# Substitutions in a nanobody designed against a Bacillota nucleotidyltransferase domain-containing protein

The target, a nucleotidyltransferase domain-containing protein from Bacillota, possibly one domain of it: MEIINSYFYTLKKRAVPIEKVILFGSQARGTAEKDSDIDVLVVVKKLDKKIRTIIIDEAFNLSLQHNVEIIAVPCDIEEFNSPLFQADSFFRNVFDDGVIIS

The starting nanobody: QVQLQESGGGSVQAGGSLTLSCAASGYDFSVYPFGWFRQAPGKENEGVAAINYNGRRTTYADSVKGRFTISRDNAKDTVYLRMNSLKPEDTAIYYCASGIVGLLSKRGYAYWGQGTQVTVSS

The two are predicted to dock like this:
Amino acid sequence: MEIINSYFYTLKKRAVPIEKVILFGSQARGTAEKDSDIDVLVVVKKLDKKIRTIIIDEAFNLSLQHNVEIIAVPCDIEEFNSPLFQADSFFRNVFDDGVIIS
Amino acid sequence: QVQLQESGGGSVQAGGSLTLSCAASGYDFSVYPFGWFRQAPGKENEGVAAINYNGRRTTYADSVKGRFTISRDNAKDTVYLRMNSLKPEDTAIYYCASGIVGLLSKRGYAYWGQGTQVTVSS
């Protein structure tokens, strides 16, 4: 949880327009093993190339610093609210198991 | 539509050198990290090297530090692995990978190449 808060704070400092950050996967289900990846969906007001780069590169940087992999998935708020997103089996786990951090 | 294609594999004697290339297409290479992975017969897939979107940050598995160098050329949409002082234990199929967030964990990559064989004879 401390690493995820650091990631969130870093993104806010870089002016990423975060709507919500959602933890999912084994960390959200409480089934995470030692050294399990941290899966987060980063929902933003407007997703462009610059914002996508910041989200991805800061996850890379913090993962390197903490020797744990932060898997950050950028997502536009309109995409997040869309029926197509909610029907996607990959993202269904976010809706079933996700824990909102922000 | 994203395609990653490795090349440059082959056979070499111990102590030799090879450079692997990974050409990316259908993908905005400039925003994503890349990683190289390898799988030797009877072994688990392991991360070898990773490089961030602009090439300024790299990491390596301990077994290859000082011998392998990852680099990228965003103008050519290509990532490289220069392998020096090769050992028989480096024998493996080498894969490049990209997308999402990339370090040495295979879960950090959405897109994978088909692999290229590297064989190092003693």
């Amino acid at each position: 949880m401390e690493i995820i808060n650091s990631y969130f704070y870093t993104l806010k400092k870089r002016a990423v327009p975060i709507e919500k950050v959602i933890l999912f996967g084994s960390q959200a289900r409480g089934t995470a093993e030692k050294d399990s990846d941290i899966d987060v969906l980063v929902v933003v007001k407007k997703l462009d190339k610059k914002i996508r780069t910041i989200i991805i590169d800061e996850a890379f940087n913090l993962s390197l610093q903490h020797n744990v992999e932060i898997i950050a998935v950028p997502c536009d708020i309109e995409e997040f609210n869309s029926p197509l997103f909610q029907a996607d089996s990959f993202f269904r786990n976010v809706f079933d198991d996700g824990v909102i951090i922000s | 539509q994203v395609q990653l294609q490795e090349s440059g594999g082959g056979s070499v004697q111990a102590g030799g050198s090879l450079t692997l290339s990974c050409a990316a297409s259908g993908y905005d290479f400039s925003v994503y990290p890349f990683g190289w992975f390898r799988q030797a017969p009877g072994k688990e897939n392991e991360g070898v090297a990773a490089i961030n979107y602009n090439g300024r940050r790299t990491t390596y598995a301990d077994s290859v530090k000082g011998r392998f160098t990852i680099s990228r050329d965003n103008a050519k949409d290509t990532v490289y692995l220069r392998m020096n002082s090769l050992k028989p234990e480096d024998t493996a199929i080498y894969y490049c990978a990209s997308g999402i967030v990339g370090l040495l964990s295979k879960r950090g990559y959405a897109y994978w190449g088909q692999g290229t064989q590297v064989t190092v004879s003693s």

The site combines a helical face, from target Lys49 to Leu64, with neighbouring strands and loops bearing Asp37, Asp39 and Glu69 to Ala72. The nanobody's CDR1 and CDR2 lie along the helical face, while CDR3 reaches from target Ile56 and Phe60 across to the acidic residues. Numbering is sequential along each chain and follows no antibody scheme.

Every structure and binding outcome here is computed, and none has been measured. Each round makes two substitutions in the working design, the best so far, and is judged against it.

## Round 1: valine 101 to isoleucine, arginine 107 to phenylalanine

The variant is a far poorer predicted binder and has no reliable pose. In the starting CDR3, Val101 rests against target Ile56 and Ala59, and Arg107 forms salt bridges with target Asp37 and Asp39. Phenylalanine cannot pair with those acids, and isoleucine may crowd the helix.

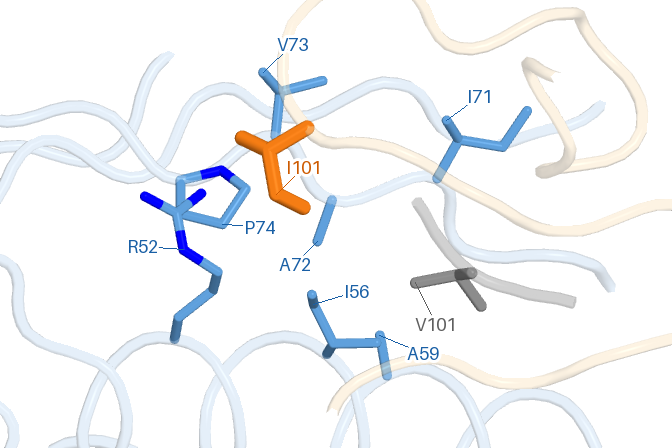
Valine 101 to isoleucine, overlaid on the earlier pose near target Ile56, Ala59 and Ala72, with the old side chain gray, the new one orange and target residues blue. Dashes in these pictures mark polar contacts in a single prediction; the text goes by what most predictions agree on, which may be fewer bonds.

## Round 2: leucine 104 to glutamate, serine 105 to lysine

Predicted binding is much worse, and no dependable placement emerges. The binder's Leu104 only grazes target Glu69, to which Ser105 makes a backbone hydrogen bond. A new glutamate beside that acid may be repelled, although its effect cannot be separated from the lysine's.

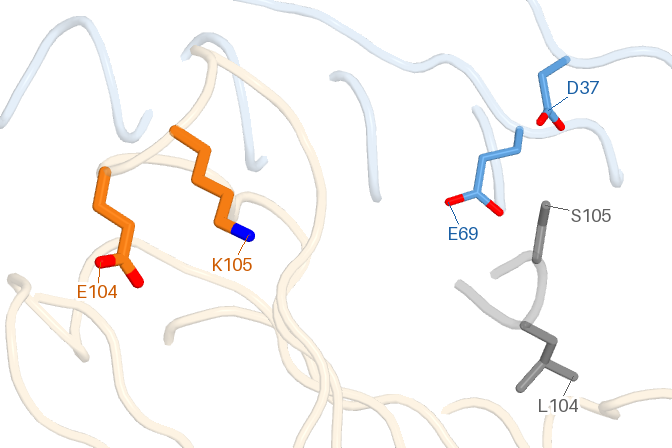
Leucine 104 to glutamate and serine 105 to lysine, overlaid on the earlier pose by target Asp37 and Glu69.

## Round 3: proline 33 to leucine, leucine 103 to lysine

This pair is predicted to impair binding severely, leaving the pose uncertain. Pro33 in CDR1 lies against target Ile56 and Phe60, while Leu103 covers target Phe60, Ser63, Leu64 and Glu69. Lysine would bring charge to a largely hydrophobic patch, and losing proline could loosen CDR1.

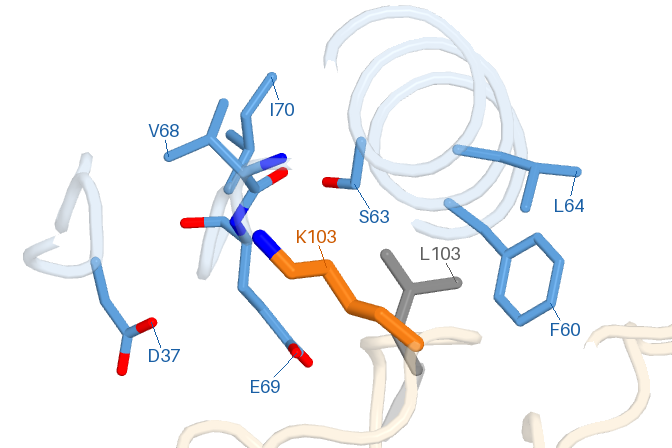
Leucine 103 to lysine, overlaid on the earlier pose among target Phe60, Ser63, Leu64 and Glu69.

## Round 4: isoleucine 100 to tryptophan, leucine 103 to glycine

The modelled interface deteriorates. Where the binder's Ile100 brushed target Ile56, Ile71 and Ala72, tryptophan reaches target Phe90, but Gly103 hardly meets the surface that leucine covered. Binder Val101 also leaves target Ile56, and Ser105 loses its backbone bond to target Glu69. The new contacts, including some from binder Asp28 and Arg57, apparently fail to compensate.

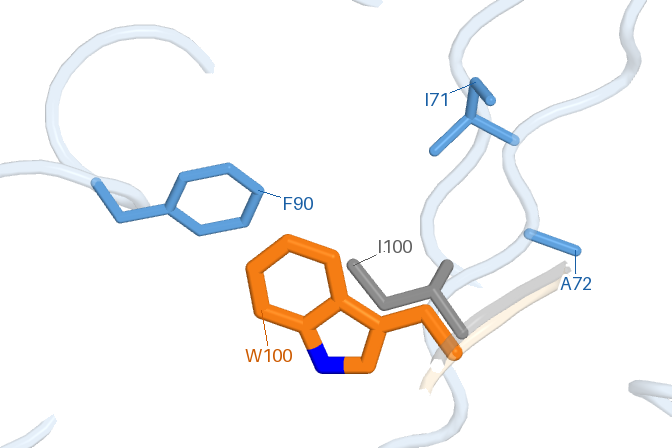
Isoleucine 100 to tryptophan, with target Ile71, Ala72 and Phe90.

## Round 5: valine 31 to methionine, glycine 108 to tyrosine

The variant scores far below the working design and cannot be placed with confidence. Val31 in CDR1 sits against target Lys49 and Arg52, and Gly108 in CDR3 skims target Glu69 and Ile71. Both replacements add bulk, and either may lack room.

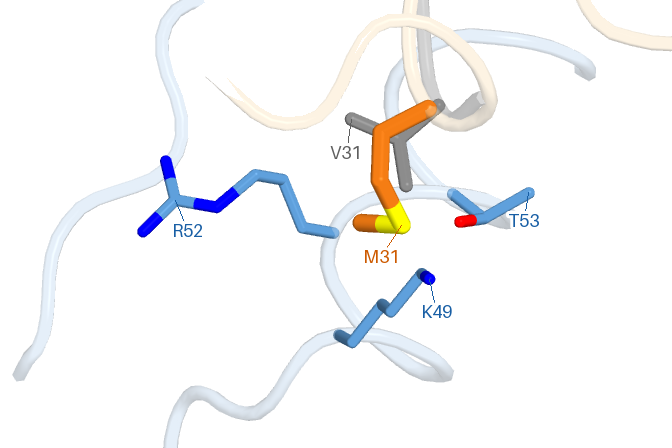
Valine 31 to methionine, overlaid on the earlier pose by target Lys49, Arg52 and Thr53.

## Round 6: isoleucine 100 to glycine, serine 105 to arginine

The result is a better predicted binder and becomes the working design. The binder's Arg105 keeps serine's contacts with target Glu69, adding a salt bridge to target Asp37 and a hydrogen bond to the backbone of target Asp35. Its long, positive side chain suits this acidic loop. Gly100 gives up little, since isoleucine made only marginal contact. Arginine is the likelier source of the gain, though it is not tested alone.

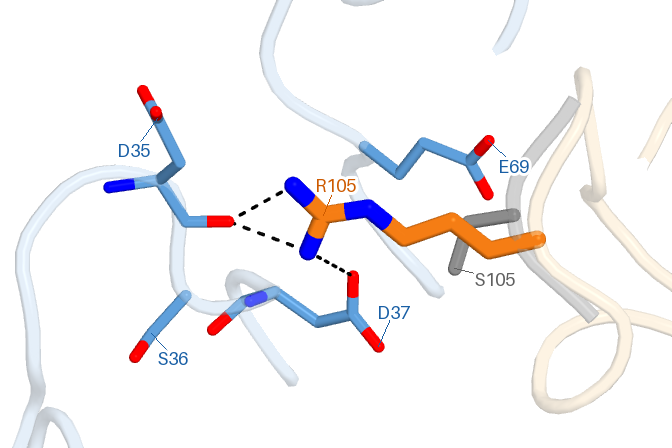
Serine 105 to arginine, with target Asp35, Ser36, Asp37 and Glu69.

## Round 7: valine 101 to glutamate, leucine 103 to isoleucine

These substitutions are predicted to impair binding. The binder's Glu101 keeps target Ile56 and Ala72 but trades Ala59 for Ile71 and Pro74, probably leaving its charge unpaired among nonpolar groups. Ile103 retains most of leucine's contacts but misses target Ser63.

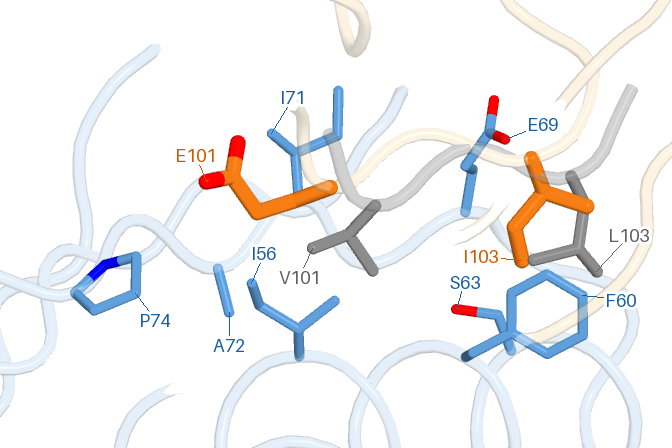
Valine 101 to glutamate and leucine 103 to isoleucine, with target Ile56, Phe60, Ser63 and Ile71.

## Round 8: tyrosine 53 to glutamine, arginine 107 to glycine

Here the modelled interface deteriorates sharply. Gln53 in CDR2 meets target Thr53 and Asp57 as tyrosine does, whereas Gly107 forfeits both salt bridges and the packing on target Ile71. Binder Leu103 also loses its backbone bond to target Glu69. The missing arginine offers the more plausible explanation.

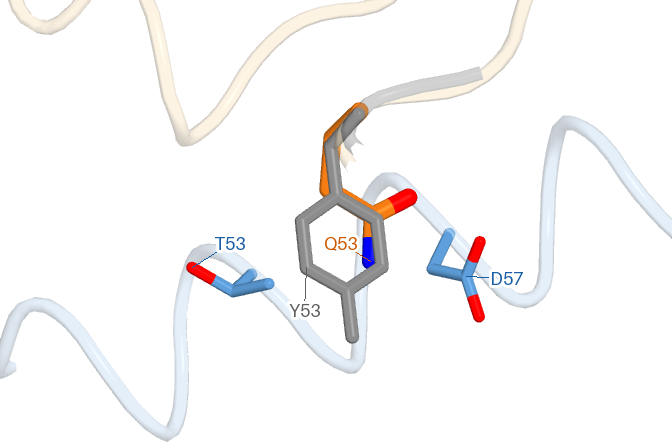
Tyrosine 53 to glutamine, with target Thr53 and Asp57.

## Round 9: asparagine 52 to arginine, valine 101 to phenylalanine

The variant is predicted to bind far worse, with no trustworthy pose. Asn52 in CDR2 hydrogen-bonds to target Asp57 and leans on target Phe60, while Val101 fits against target Ile56, Ala59 and Ala72. Both replacements are considerably larger and may overfill these positions.

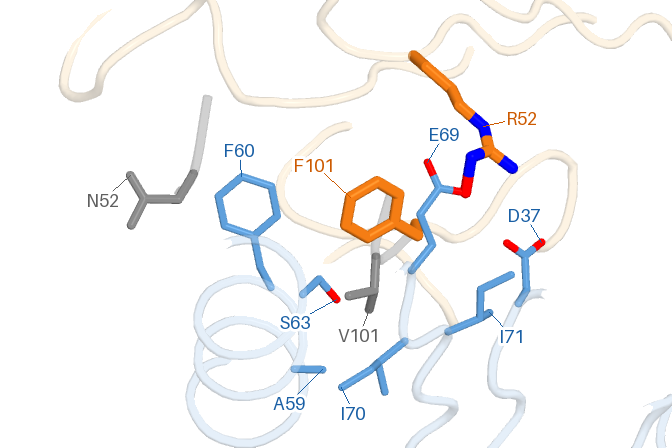
Asparagine 52 to arginine and valine 101 to phenylalanine, with target Ala59, Phe60, Ile70 and Ile71.

## Round 10: tyrosine 53 to phenylalanine, arginine 107 to tyrosine

Modelled binding falls well below that of the working design. The binder's Phe53 preserves the packing on target Thr53 and Asp57, but Tyr107 finds no stable partner. As in round 8, the lost salt bridges to target Asp37 and Asp39 are the likely cost, which suggests that size cannot replace charge here.

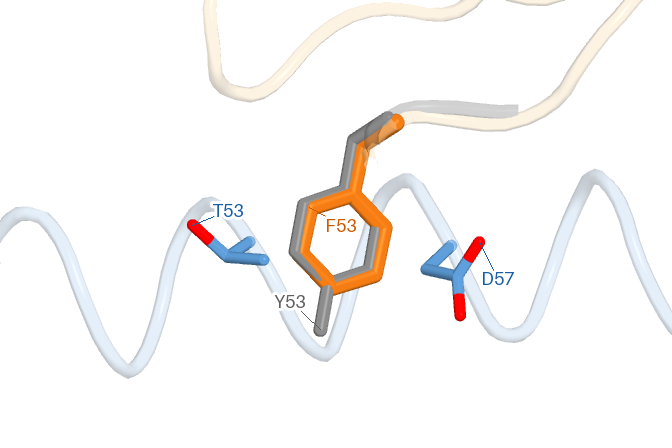
Tyrosine 53 to phenylalanine, with target Thr53 and Asp57.

## Round 11: valine 101 to serine, leucine 103 to phenylalanine

The modelled interface improves, and both substitutions join the working design. The binder's Ser101 gives up valine's packing on the helix, lies against target Ile71 and Ala72, and hydrogen-bonds to the backbone of target Ile70 and Ala72. A small hydroxyl side chain seems well matched to this strand edge.

Phe103 covers the same four target residues as leucine, with a ring suited to Phe60 and Leu64, though without the backbone bond to Glu69. Binder Thr59 loses contact with target Leu64. Neither substitution can be credited alone.

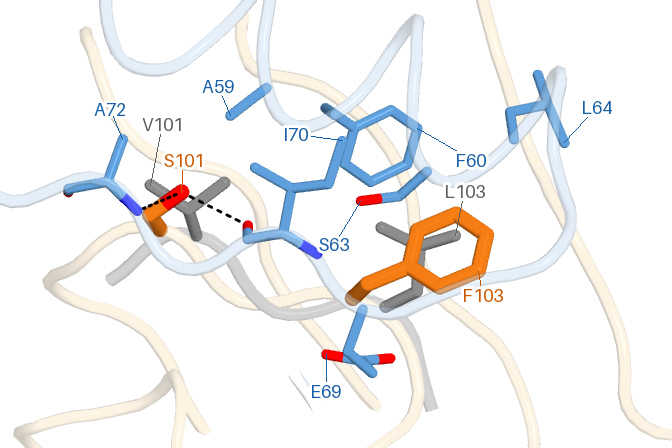
Valine 101 to serine and leucine 103 to phenylalanine, with target Phe60, Leu64, Ile70 and Ala72.

## Round 12: tyrosine 53 to histidine, asparagine 54 to aspartate

Predicted binding is essentially unchanged, so the working design stands. The binder's His53 takes over tyrosine's packing on target Thr53 and Asp57. Its CDR2 neighbour, position 54, makes no lasting contact as either residue.

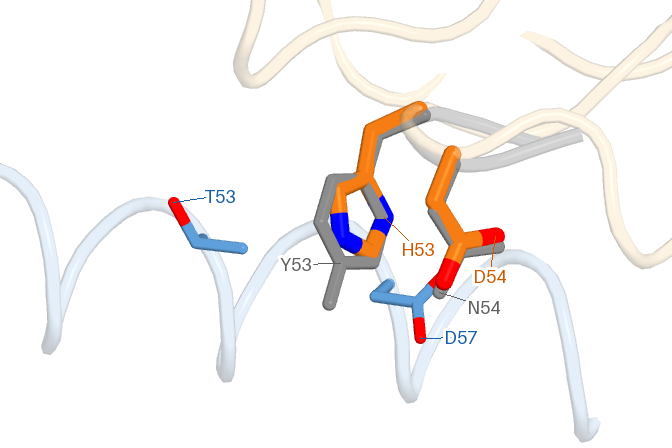
Tyrosine 53 to histidine and asparagine 54 to aspartate, with target Thr53 and Asp57.

## Round 13: tyrosine 53 to histidine, lysine 106 to arginine

The variant scores about level with the working design and is not adopted. This time the binder's His53 adds a hydrogen bond to target Asp57, with no evident benefit. Neither lysine nor arginine at CDR3 position 106 engages the target consistently.

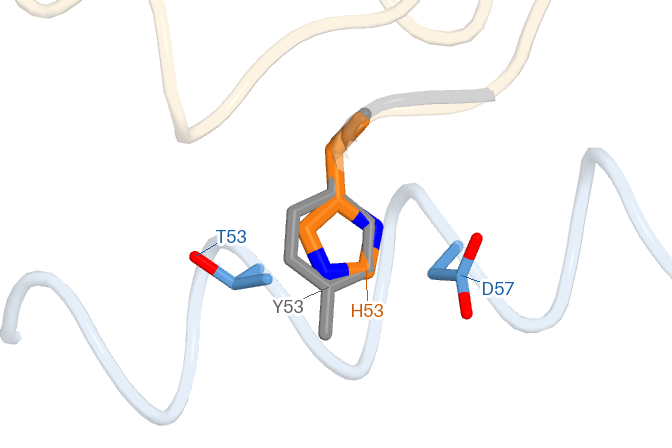
Tyrosine 53 to histidine, with target Thr53 and Asp57.

## Round 14: aspartate 28 to glycine, arginine 105 to valine

This is a much poorer predicted binder, and its pose shifts. Gly28 in CDR1 loses the salt bridge to target Lys49. Val105 still touches target Glu69 but drops the bonds to it, Asp35 and Asp37. Removing charge pairs at both ends of the site plausibly lets the nanobody slip.

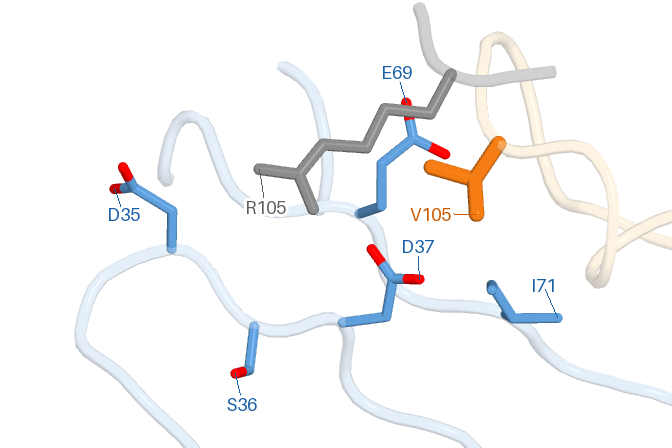
Arginine 105 to valine, with target Asp35, Asp37 and Glu69.

## Round 15: tyrosine 32 to glutamate, serine 101 to valine

The pair is predicted to impair binding greatly. Glu32 in CDR1 turns tyrosine's packing on target Arg52 into a salt bridge but abandons target Ile56. Val101 regains Ile56 at the expense of serine's hydrogen bonds to the strand. Binder Ser30, Val31 and Arg107 each lose a contact too, and the new charge pair appears insufficient to offset all this.

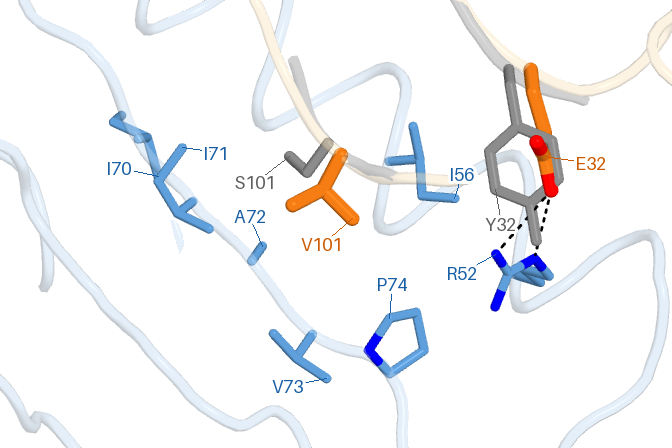
Tyrosine 32 to glutamate and serine 101 to valine, with target Arg52, Ile56, Ile70 and Ala72.

## Round 16: asparagine 54 to aspartate, lysine 106 to arginine

The modelled interface neither improves nor deteriorates appreciably, and the working design is kept. Neither binder position holds a steady contact before or after, consistent with rounds 12 and 13.

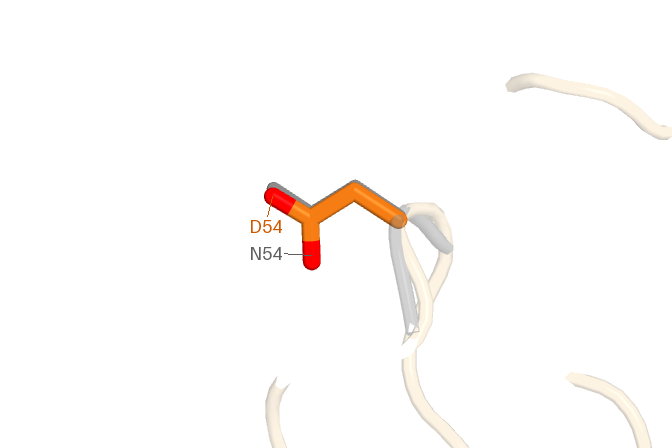
Asparagine 54 to aspartate, with no target residue near enough to draw.

## Round 17: aspartate 28 to isoleucine, tyrosine 53 to arginine

The variant is predicted to bind much worse and lacks a credible pose. Isoleucine cannot reproduce the salt bridge from binder Asp28 to target Lys49. Arginine might pair with target Asp57, but could equally disturb tyrosine's packing there and on target Thr53.

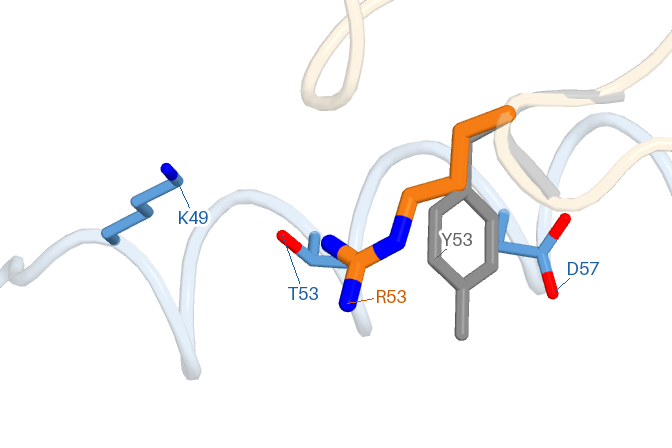
Tyrosine 53 to arginine, overlaid on the earlier pose by target Lys49, Thr53 and Asp57.

## Round 18: tyrosine 53 to tryptophan, glycine 100 to tyrosine

These substitutions yield a far poorer predicted binder. The binder's Trp53 keeps tyrosine's packing and hydrogen-bonds to target Asp57. Tyr100 reaches target Val73, where glycine only brushed target Ile56, while binder Val31 loses target Thr53. The contacts do not explain so large a decline, though bulk at position 100 also accompanies the loss in round 4.

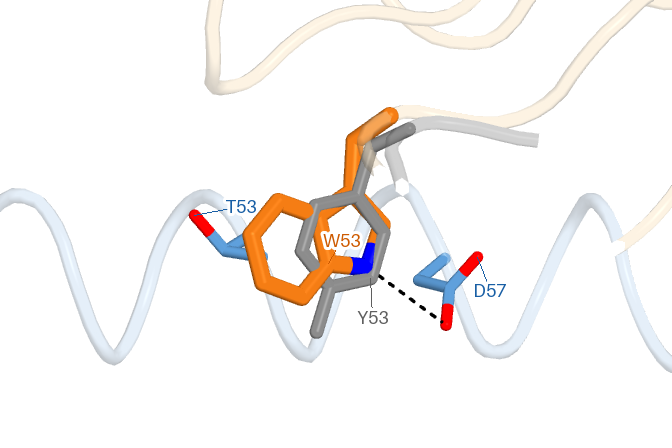
Tyrosine 53 to tryptophan, with target Thr53 and Asp57.

## The resulting design and what the target favors

The best design comes from round 11: QVQLQESGGGSVQAGGSLTLSCAASGYDFSVYPFGWFRQAPGKENEGVAAINYNGRRTTYADSVKGRFTISRDNAKDTVYLRMNSLKPEDTAIYYCASGGSGFLRKRGYAYWGQGTQVTVSS

It carries isoleucine 100 to glycine, valine 101 to serine, leucine 103 to phenylalanine and serine 105 to arginine, all in CDR3. It is a far better predicted binder than the starting nanobody, with a confidently modelled interface.

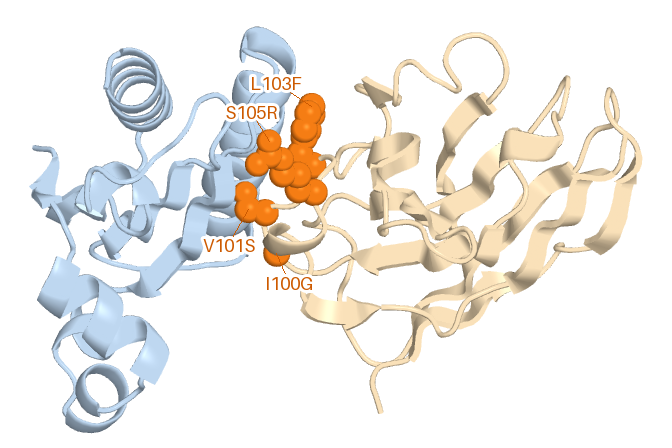
The whole final complex, with the target pale blue, the binder pale orange and the side chains that differ from the start as orange spheres.

Since every substitution comes paired, preferences at single positions remain inferences. The predictions favor complementary charges at both ends of the site: binder Arg105 and Arg107 against the target's acidic patch around Asp37 and Asp39, and binder Asp28 against target Lys49. Between them, they favor glycine at binder position 100, a small hydrogen-bonding residue at 101 facing the strand backbone, and a large hydrophobic residue at 103 over target Phe60 and Leu64.

Along the helical face, they favor retaining binder Val31, Tyr32, Pro33 and Asn52. Position 53 accepts histidine as well as tyrosine, and positions 54 and 106 tolerate the similar residues tried. The changes to avoid, on these predictions, are removing the charge pairs, adding bulk at 100 or 101, and placing charge at 101 or 103.